Substitutions in a nanobody directed against an anti-sigma factor antagonist

The target was an anti-sigma factor antagonist from Planctomycetota.

Target sequence: MQKRRVKMAGLKIRMKKLGDGAVLLVVSGYLDAHTFEEMEKVMERLFDANIYKIIVDMSQLSYISSAGAGVFISKVGQATENGGNIVFLRPSEPVMEVFDLLGLTQIFPIVYSEKEALAQFGLAP

Starting nanobody, numbered sequentially along its chain: QLQLVESGGGLVQAGGSMRLSCAASRNDNIIGTGWHRQAPGKQRELVAKIGIVRIYYADSVKGRFTISRDNTKNTVYLQMNSLKVEDTAVYYCAAEDLLSPDTYWGQGTQVTVSS

Backbone model:
Amino acid sequence: MQKRRVKMAGLKIRMKKLGDGAVLLVVSGYLDAHTFEEMEKVMERLFDANIYKIIVDMSQLSYISSAGAGVFISKVGQATENGGNIVFLRPSEPVMEVFDLLGLTQIFPIVYSEKEALAQFGLAP
Amino acid sequence: QLQLVESGGGLVQAGGSMRLSCAASRNDNIIGTGWHRQAPGKQRELVAKIGIVRIYYADSVKGRFTISRDNTKNTVYLQMNSLKVEDTAVYYCAAEDLLSPDTYWGQGTQVTVSS
Repeated sequence: MQKRRVKMAGLKIRMKKLGDGAVLLVVSGYLDAHTFEEMEKVMERLFDANIYKIIVDMSQLSYISSAGAGVFISKVGQATENGGNIVFLRPSEPVMEVFDLLGLTQIFPIVYSEKEALAQFGLAP
Repeated sequence: QLQLVESGGGLVQAGGSMRLSCAASRNDNIIGTGWHRQAPGKQRELVAKIGIVRIYYADSVKGRFTISRDNTKNTVYLQMNSLKVEDTAVYYCAAEDLLSPDTYWGQGTQVTVSS
């Protein structure tokens, strides 16, 4: 029996319901070339369920690559076309550096409190 | 693991009413909960589903069945009114989880509608 390979750092996602068809995704760990498909499948399942108002809480996200950021770039059009958006909450400075490099700050709302995030969808705290 | 427990089935006369309950062991990451039914010799069919945004009903039950959710009890209900003999089936609760491609199923509860 072959030895199992050493696991790469992973991605963990939890969903919280916010009302009015909005959800909060709490994302932890690494969103990169090894994990981006997991996020992509989560986004597709949300859209299949007609959930288009999405706050991505990045406060526990340690790392994001261009492949990881690409998931959100590829999905935001469908969200906005259906009356929603993808809003980033509390990205770290290293994550923000990636967002700046890739131009995501010009595409996505980026906020640093839950109150601001809810306000993007007209929701009260 | 997500666990689903159905209750409320039994025998009812045609034209009567019955309420099914589906209690879930958790509600985090659940994006939809629904009821399916399987009559003898037939394939299982979706009857009603309640998601975060949408509610779906099969054409055969529209206007007679109502699905609802109580998040404080992690419970989804199917209110079945104006029951017909054709509604006789085993009713299964099913839930969809954001993080898994698999559907979680309850054990089923028998609904029998007598004429």

All structures and binding outcomes described here were computed rather than measured.

The first trial combined Ile31→Tyr in the binder's CDR1 with Val53→Glu in CDR2, and the predicted outcome was a loss of binding. Ile31 had rested against target Met15, and Val53 against target Gly21 and Ile51. The variant could not be placed reliably on the target. Extra bulk or charge may have suited these nonpolar neighbours poorly, but the effects were not separated. The starting design remained the baseline.

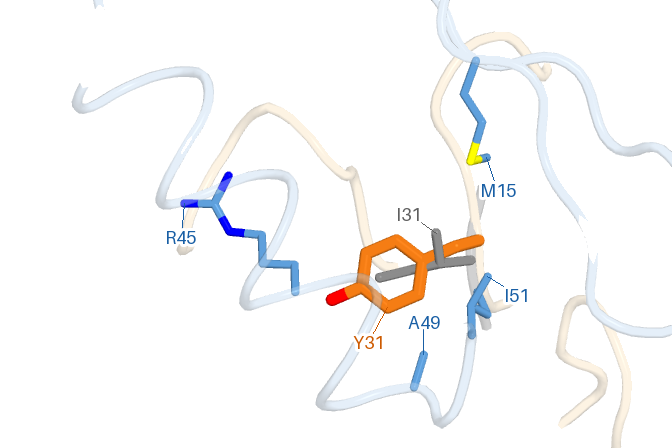
Ile31→Tyr, with the old side chain in gray, the new one in orange and target Met15, Arg45, Ala49 and Ile51 in blue. Only one of the repeated predictions is pictured each time, with dashes for its possible hydrogen bonds; some don't hold up in repeat predictions, and the text doesn't count them.

In the Ile31→Leu variant, the binder's modelled hold on the target was stronger. Leucine kept the contact with target Met15. Elsewhere, binder Leu99 gained a backbone hydrogen bond to target Arg45, while binder Ile30 lost its own to target Lys17. Moving the side chain's branch point without changing its size may have let the loops settle more favorably. Leu31 entered the baseline.

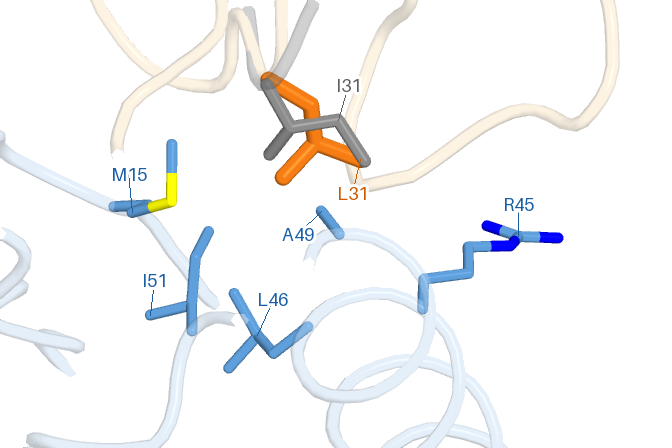
Ile31→Leu beside target Met15, Arg45, Leu46, Ala49 and Ile51.

A variant with Asn29→Phe in CDR1 and Leu98→Trp in CDR3 was predicted to bind far less strongly than the baseline. Asn29 had hydrogen-bonded to the backbone of target Met15, and Leu98 had lain among target Met15, Val42 and Leu46, its backbone bonded to Arg45. No dependable binding arrangement emerged. Either aromatic ring could have disrupted a close fit, and neither was kept.

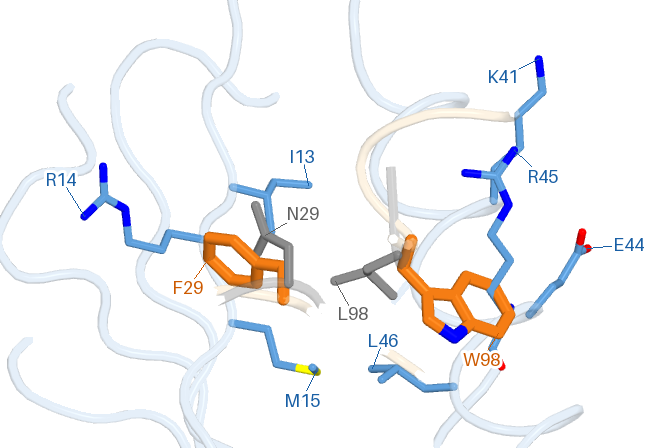
Leu98→Trp and Asn29→Phe laid onto the earlier design's pose, with target Arg14, Met15, Arg45 and Leu46.

The computed outcome of Leu98→Ile was a gain in binding. Isoleucine preserved the packing against target Met15, Val42 and Leu46 and the backbone hydrogen bond to Arg45, and now also leaned against Arg45 itself, although binder Val53 lost contact with target Ile51. Branching nearer the backbone apparently suited this hydrophobic site between a target strand and helix. Ile98 was carried forward.

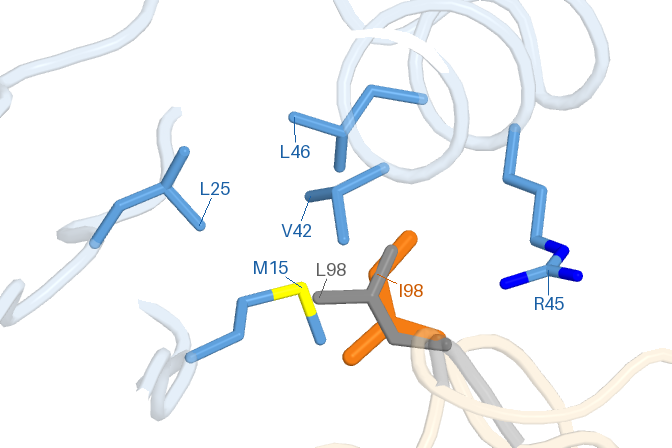
Leu98→Ile among target Met15, Leu25, Val42, Arg45 and Leu46.

With Ser100→Arg in CDR3, the binder's predicted hold was essentially unchanged. Both serine and arginine only grazed target Arg45, which may explain why the added positive charge carried no evident cost. The backbone hydrogen bond from binder Ile30 to target Lys17 returned without a net benefit, and the baseline kept Ser100.

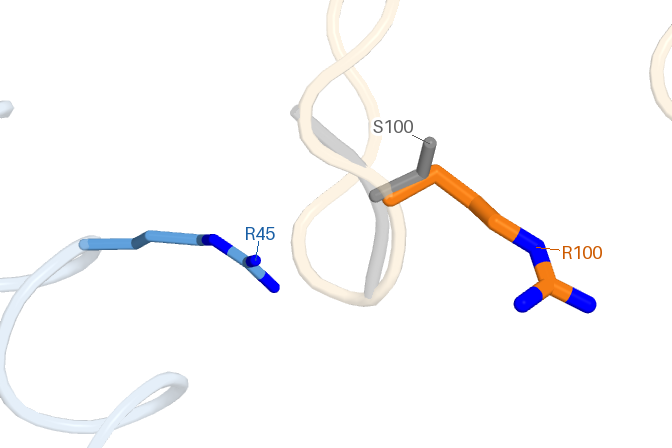
Ser100→Arg near target Arg45.

The CDR1 variant Asp28→Gly appeared, as modelled, to bind far less strongly than the baseline. Aspartate had sat against target Arg14 and Lys16, forming a salt bridge with Arg14, whereas glycine merely brushed Met15. Other contacts also lapsed, including those of binder Ile52 with target Gly21 and the packing of binder Ile98 against target Arg45. The acidic side chain probably anchored the loop to this basic strand, and glycine's flexibility may have compounded its removal. Asp28 was retained.

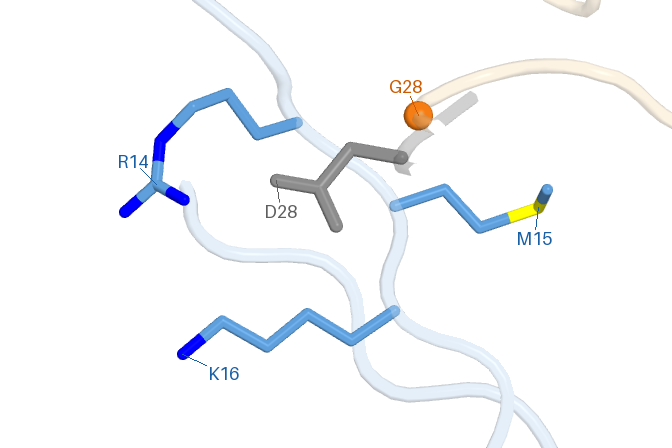
Asp28→Gly beside target Arg14, Met15 and Lys16.

Pairing Glu96→Asp with Ile98→Leu in CDR3 gave a predicted loss of binding. Neither acidic residue at position 96 engaged the target consistently, while leucine gave up isoleucine's packing against target Arg45. The result agreed with the earlier preference for isoleucine, although an indirect effect of Asp96 could not be excluded. The baseline stood.

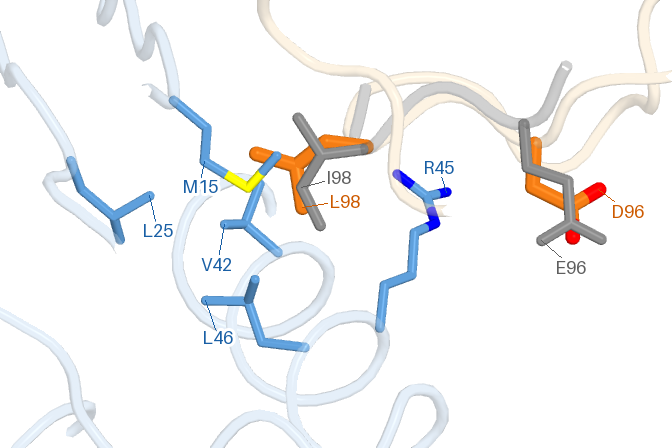
Ile98→Leu and Glu96→Asp, with target Met15, Val42, Arg45 and Leu46.

In the Ile30→Thr variant, altered in CDR1, the computed hold on the target was weaker. Isoleucine had made only glancing contact with target Met15 and Lys17. Threonine formed a backbone hydrogen bond to Lys17, but binder Leu99 lost its bond to target Arg45. This exchange did not clearly explain the result, and isoleucine, which was kept, may instead have helped to shape the loop.

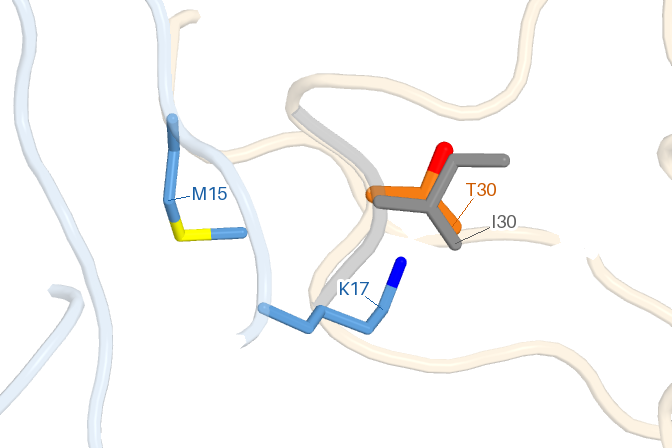
Ile30→Thr near target Met15 and Lys17.

The Ile98→Phe variant was expected to bind far less strongly than the baseline. The ring reached target Leu25 and still met Met15, Val42 and Leu46, but it no longer packed against Arg45, and binder Leu31 lost contact with target Met15. The longer, rigid side chain seemed to reach further at the expense of the surrounding fit, so Ile98 stayed.

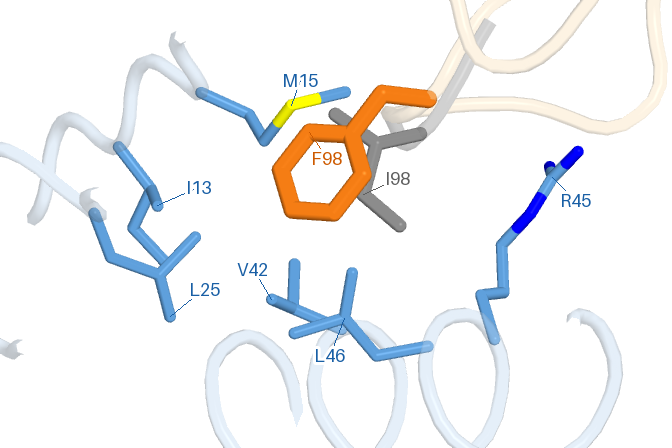
Ile98→Phe among target Met15, Leu25, Val42, Arg45 and Leu46.

The predicted outcome of Asn29→Trp was a large loss of binding. Asparagine had lain against target Arg14 and bonded to the backbone of Met15 through both its own backbone and its side chain. With tryptophan, the binder's placement became uncertain. A small amide can pair with the exposed edge of a strand in a way that a bulky ring presumably could not, and the baseline kept Asn29.

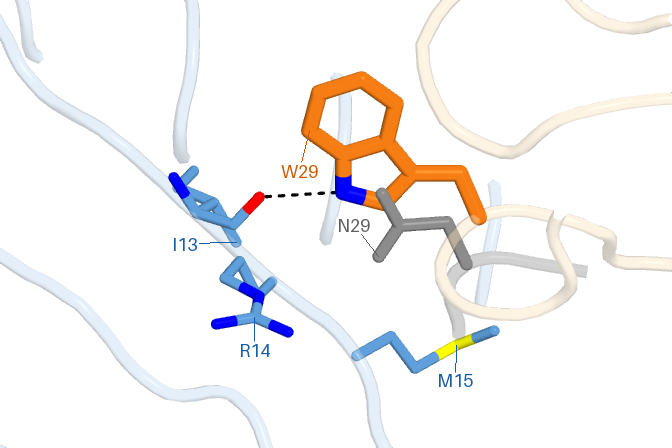
Asn29→Trp beside target Ile13, Arg14 and Met15.

With Asn27→Trp in CDR1, the modelled hold was weaker. The backbone hydrogen bond to target Lys17 survived, but the one from the asparagine side chain did not. Binder Leu31 also shifted from target Met15 to Ala49, and binder Ile52 parted from target Val23. The ring may have both removed a polar contact and displaced nearby packing, and it was not adopted.

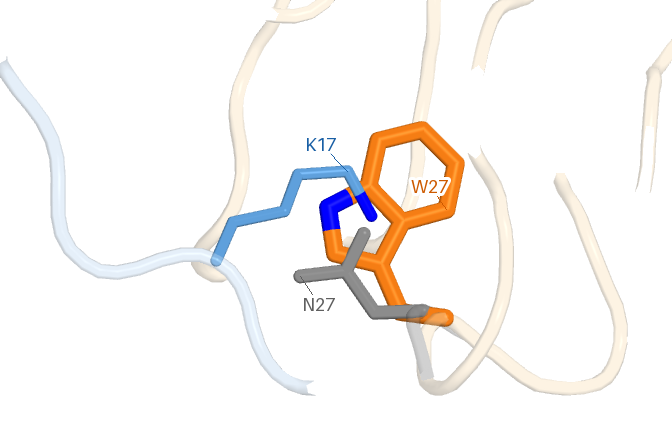
Asn27→Trp near target Lys17.

The CDR2 variant Arg54→Asn was predicted to bind more strongly than the baseline. Arginine had hydrogen-bonded to target Asn50, whereas asparagine only skimmed Ala49 and Asn50. Binder Val53, however, regained contact with target Ile51, and binder Ile30 its backbone bond to target Lys17. A shorter, neutral residue may have eased the approach to a surface rich in basic side chains. Asn54 joined the baseline.

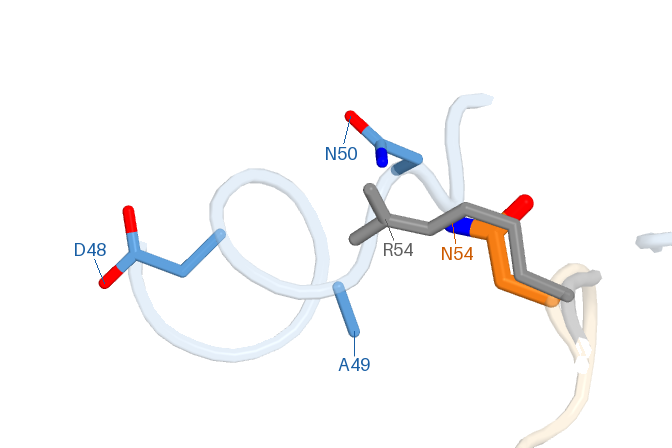
Arg54→Asn beside target Asp48, Ala49 and Asn50.

Together, Ile30→Phe and Leu31→Ile produced a large computed loss of binding. Position 30 kept its backbone bond to target Lys17, and Ile31 touched target Met15, Ala49 and Ile51, where leucine in this baseline had rested on Ala49. However, binder Asn29 lost its backbone pairing with target Met15, and Arg69 in the binder's framework left target Lys17. Disturbed strand pairing may have outweighed the added packing, though neither substitution could be blamed alone. Both were set aside.

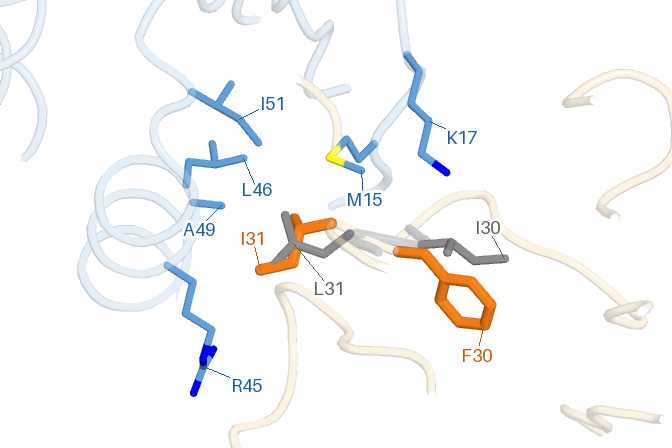
Leu31→Ile and Ile30→Phe, with target Met15, Lys17, Ala49 and Ile51.

In the variant combining Asn27→Gln with Thr103→Pro in CDR3, the predicted hold was stronger. Glutamine scarcely reached target Lys17, to which the backbone of Asn27 had bonded, and position 103 had no persistent target contact before or after. Binder Ile30, Ile52 and Val53 lost contacts with target Lys17, Val23 and Ile51, respectively, and binder Arg69 approached the like charge of Lys17. The contacts therefore did not explain the gain. Both substitutions were carried forward, with their separate effects unknown.

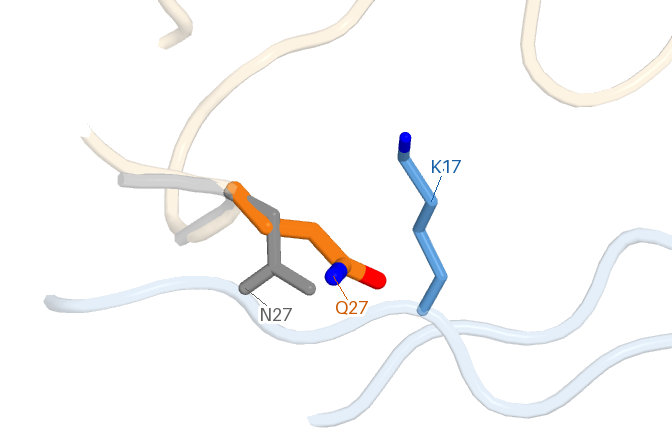
Asn27→Gln near target Lys17.

A variant carrying Ile52→Tyr in CDR2 and Ile98→Tyr was computed to bind far less strongly than the baseline. Tyr52 left target Met15 and hydrogen-bonded to the backbone of Leu18, Gly19 and Ala22. Tyr98 bonded to the backbone of target Ile13 and Met15 but stopped packing against Arg45 and Leu46. Binder Asp28 also lost its salt bridge to target Arg14 and its packing there and at Lys16. The new hydrogen bonds apparently could not repay these losses, and both isoleucines remained.

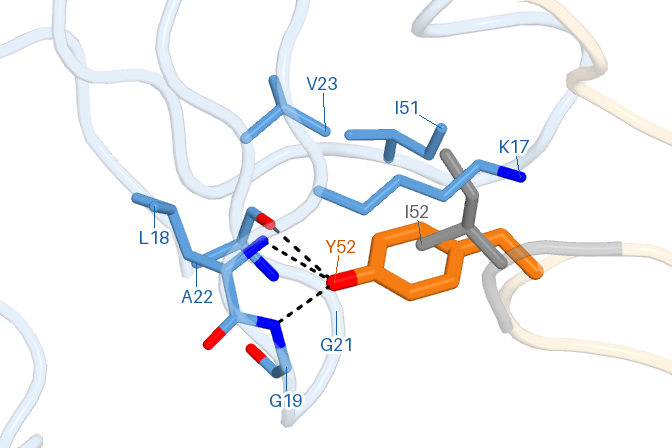
Ile52→Tyr among target Lys17, Leu18, Gly19, Gly21, Ala22, Val23 and Ile51.

The modelled outcome of Ile52→Phe alone was a large loss of binding. Isoleucine had fitted among target Met15, Lys17, Gly21 and Ile51, and phenylalanine, like tyrosine, gave up Met15 while reaching Val23. This suggested that the site favored a compact aliphatic shape and that hydrophobicity alone was insufficient. Ile52 was retained.

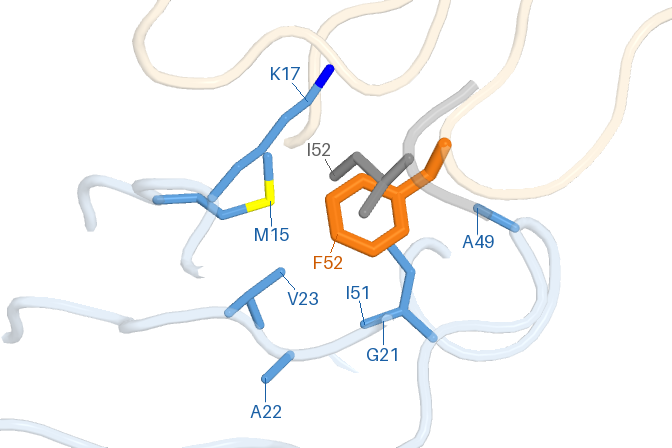
Ile52→Phe among target Met15, Lys17, Gly21, Val23 and Ile51.

With Gly32→Ala in CDR1, the binder's expected hold was about the same. Neither residue made lasting contact with the target, so the added methyl group seemed to be tolerated without contributing. The baseline kept glycine.

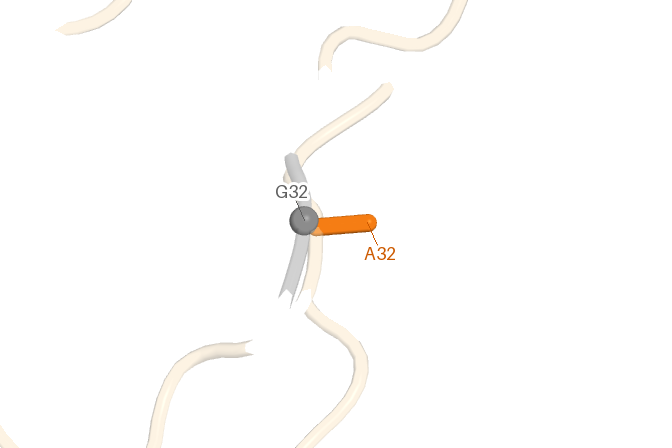
Gly32→Ala, with no target residue close enough to be drawn.

The best design overall carried Asn27→Gln, Ile31→Leu, Arg54→Asn, Leu98→Ile and Thr103→Pro. It was predicted to bind far more strongly than the starting nanobody, and its interface was modelled with confidence.

Final sequence: QLQLVESGGGLVQAGGSMRLSCAASRQDNILGTGWHRQAPGKQRELVAKIGIVNIYYADSVKGRFTISRDNTKNTVYLQMNSLKVEDTAVYYCAAEDILSPDPYWGQGTQVTVSS

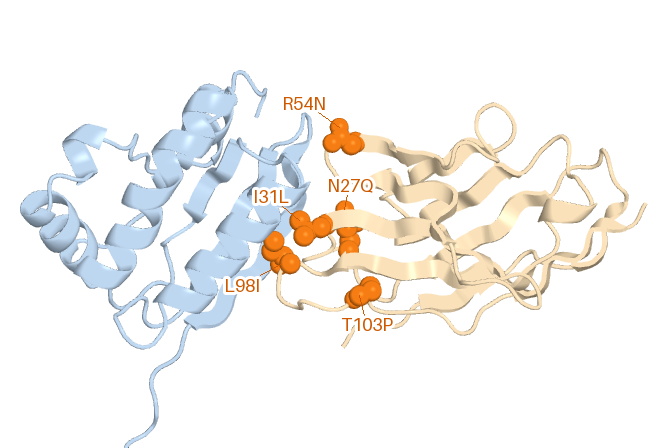
The whole final complex, with the target in pale blue, the binder in pale orange and the side chains that differ from the start as orange spheres.

Taken together, the predictions favored a binder that met the target's Arg14 to Lys17 strand with small polar residues and surrounded Met15 with branched aliphatic ones. The polar contacts came from an acidic Asp28, facing target Arg14 and Lys16, and from the amide and backbone of Asn29, paired with the backbone of target Met15. The hydrophobic contacts came from Leu31 against target Met15, Ile52 between target Met15 and the Gly21 and Ile51 loops, and Ile98 between that methionine and the helix bearing Val42, Arg45 and Leu46.

At the binder's periphery, the predictions preferred isoleucine to threonine at position 30 and asparagine to arginine at 54, favored Gln27 and Pro103 as a pair, and were indifferent to the substitutions tried at 32 and 100. They argued against removing the Asp28 side chain and against aromatic rings at positions 27, 29, 52 and 98, even where a larger residue reached new parts of the target.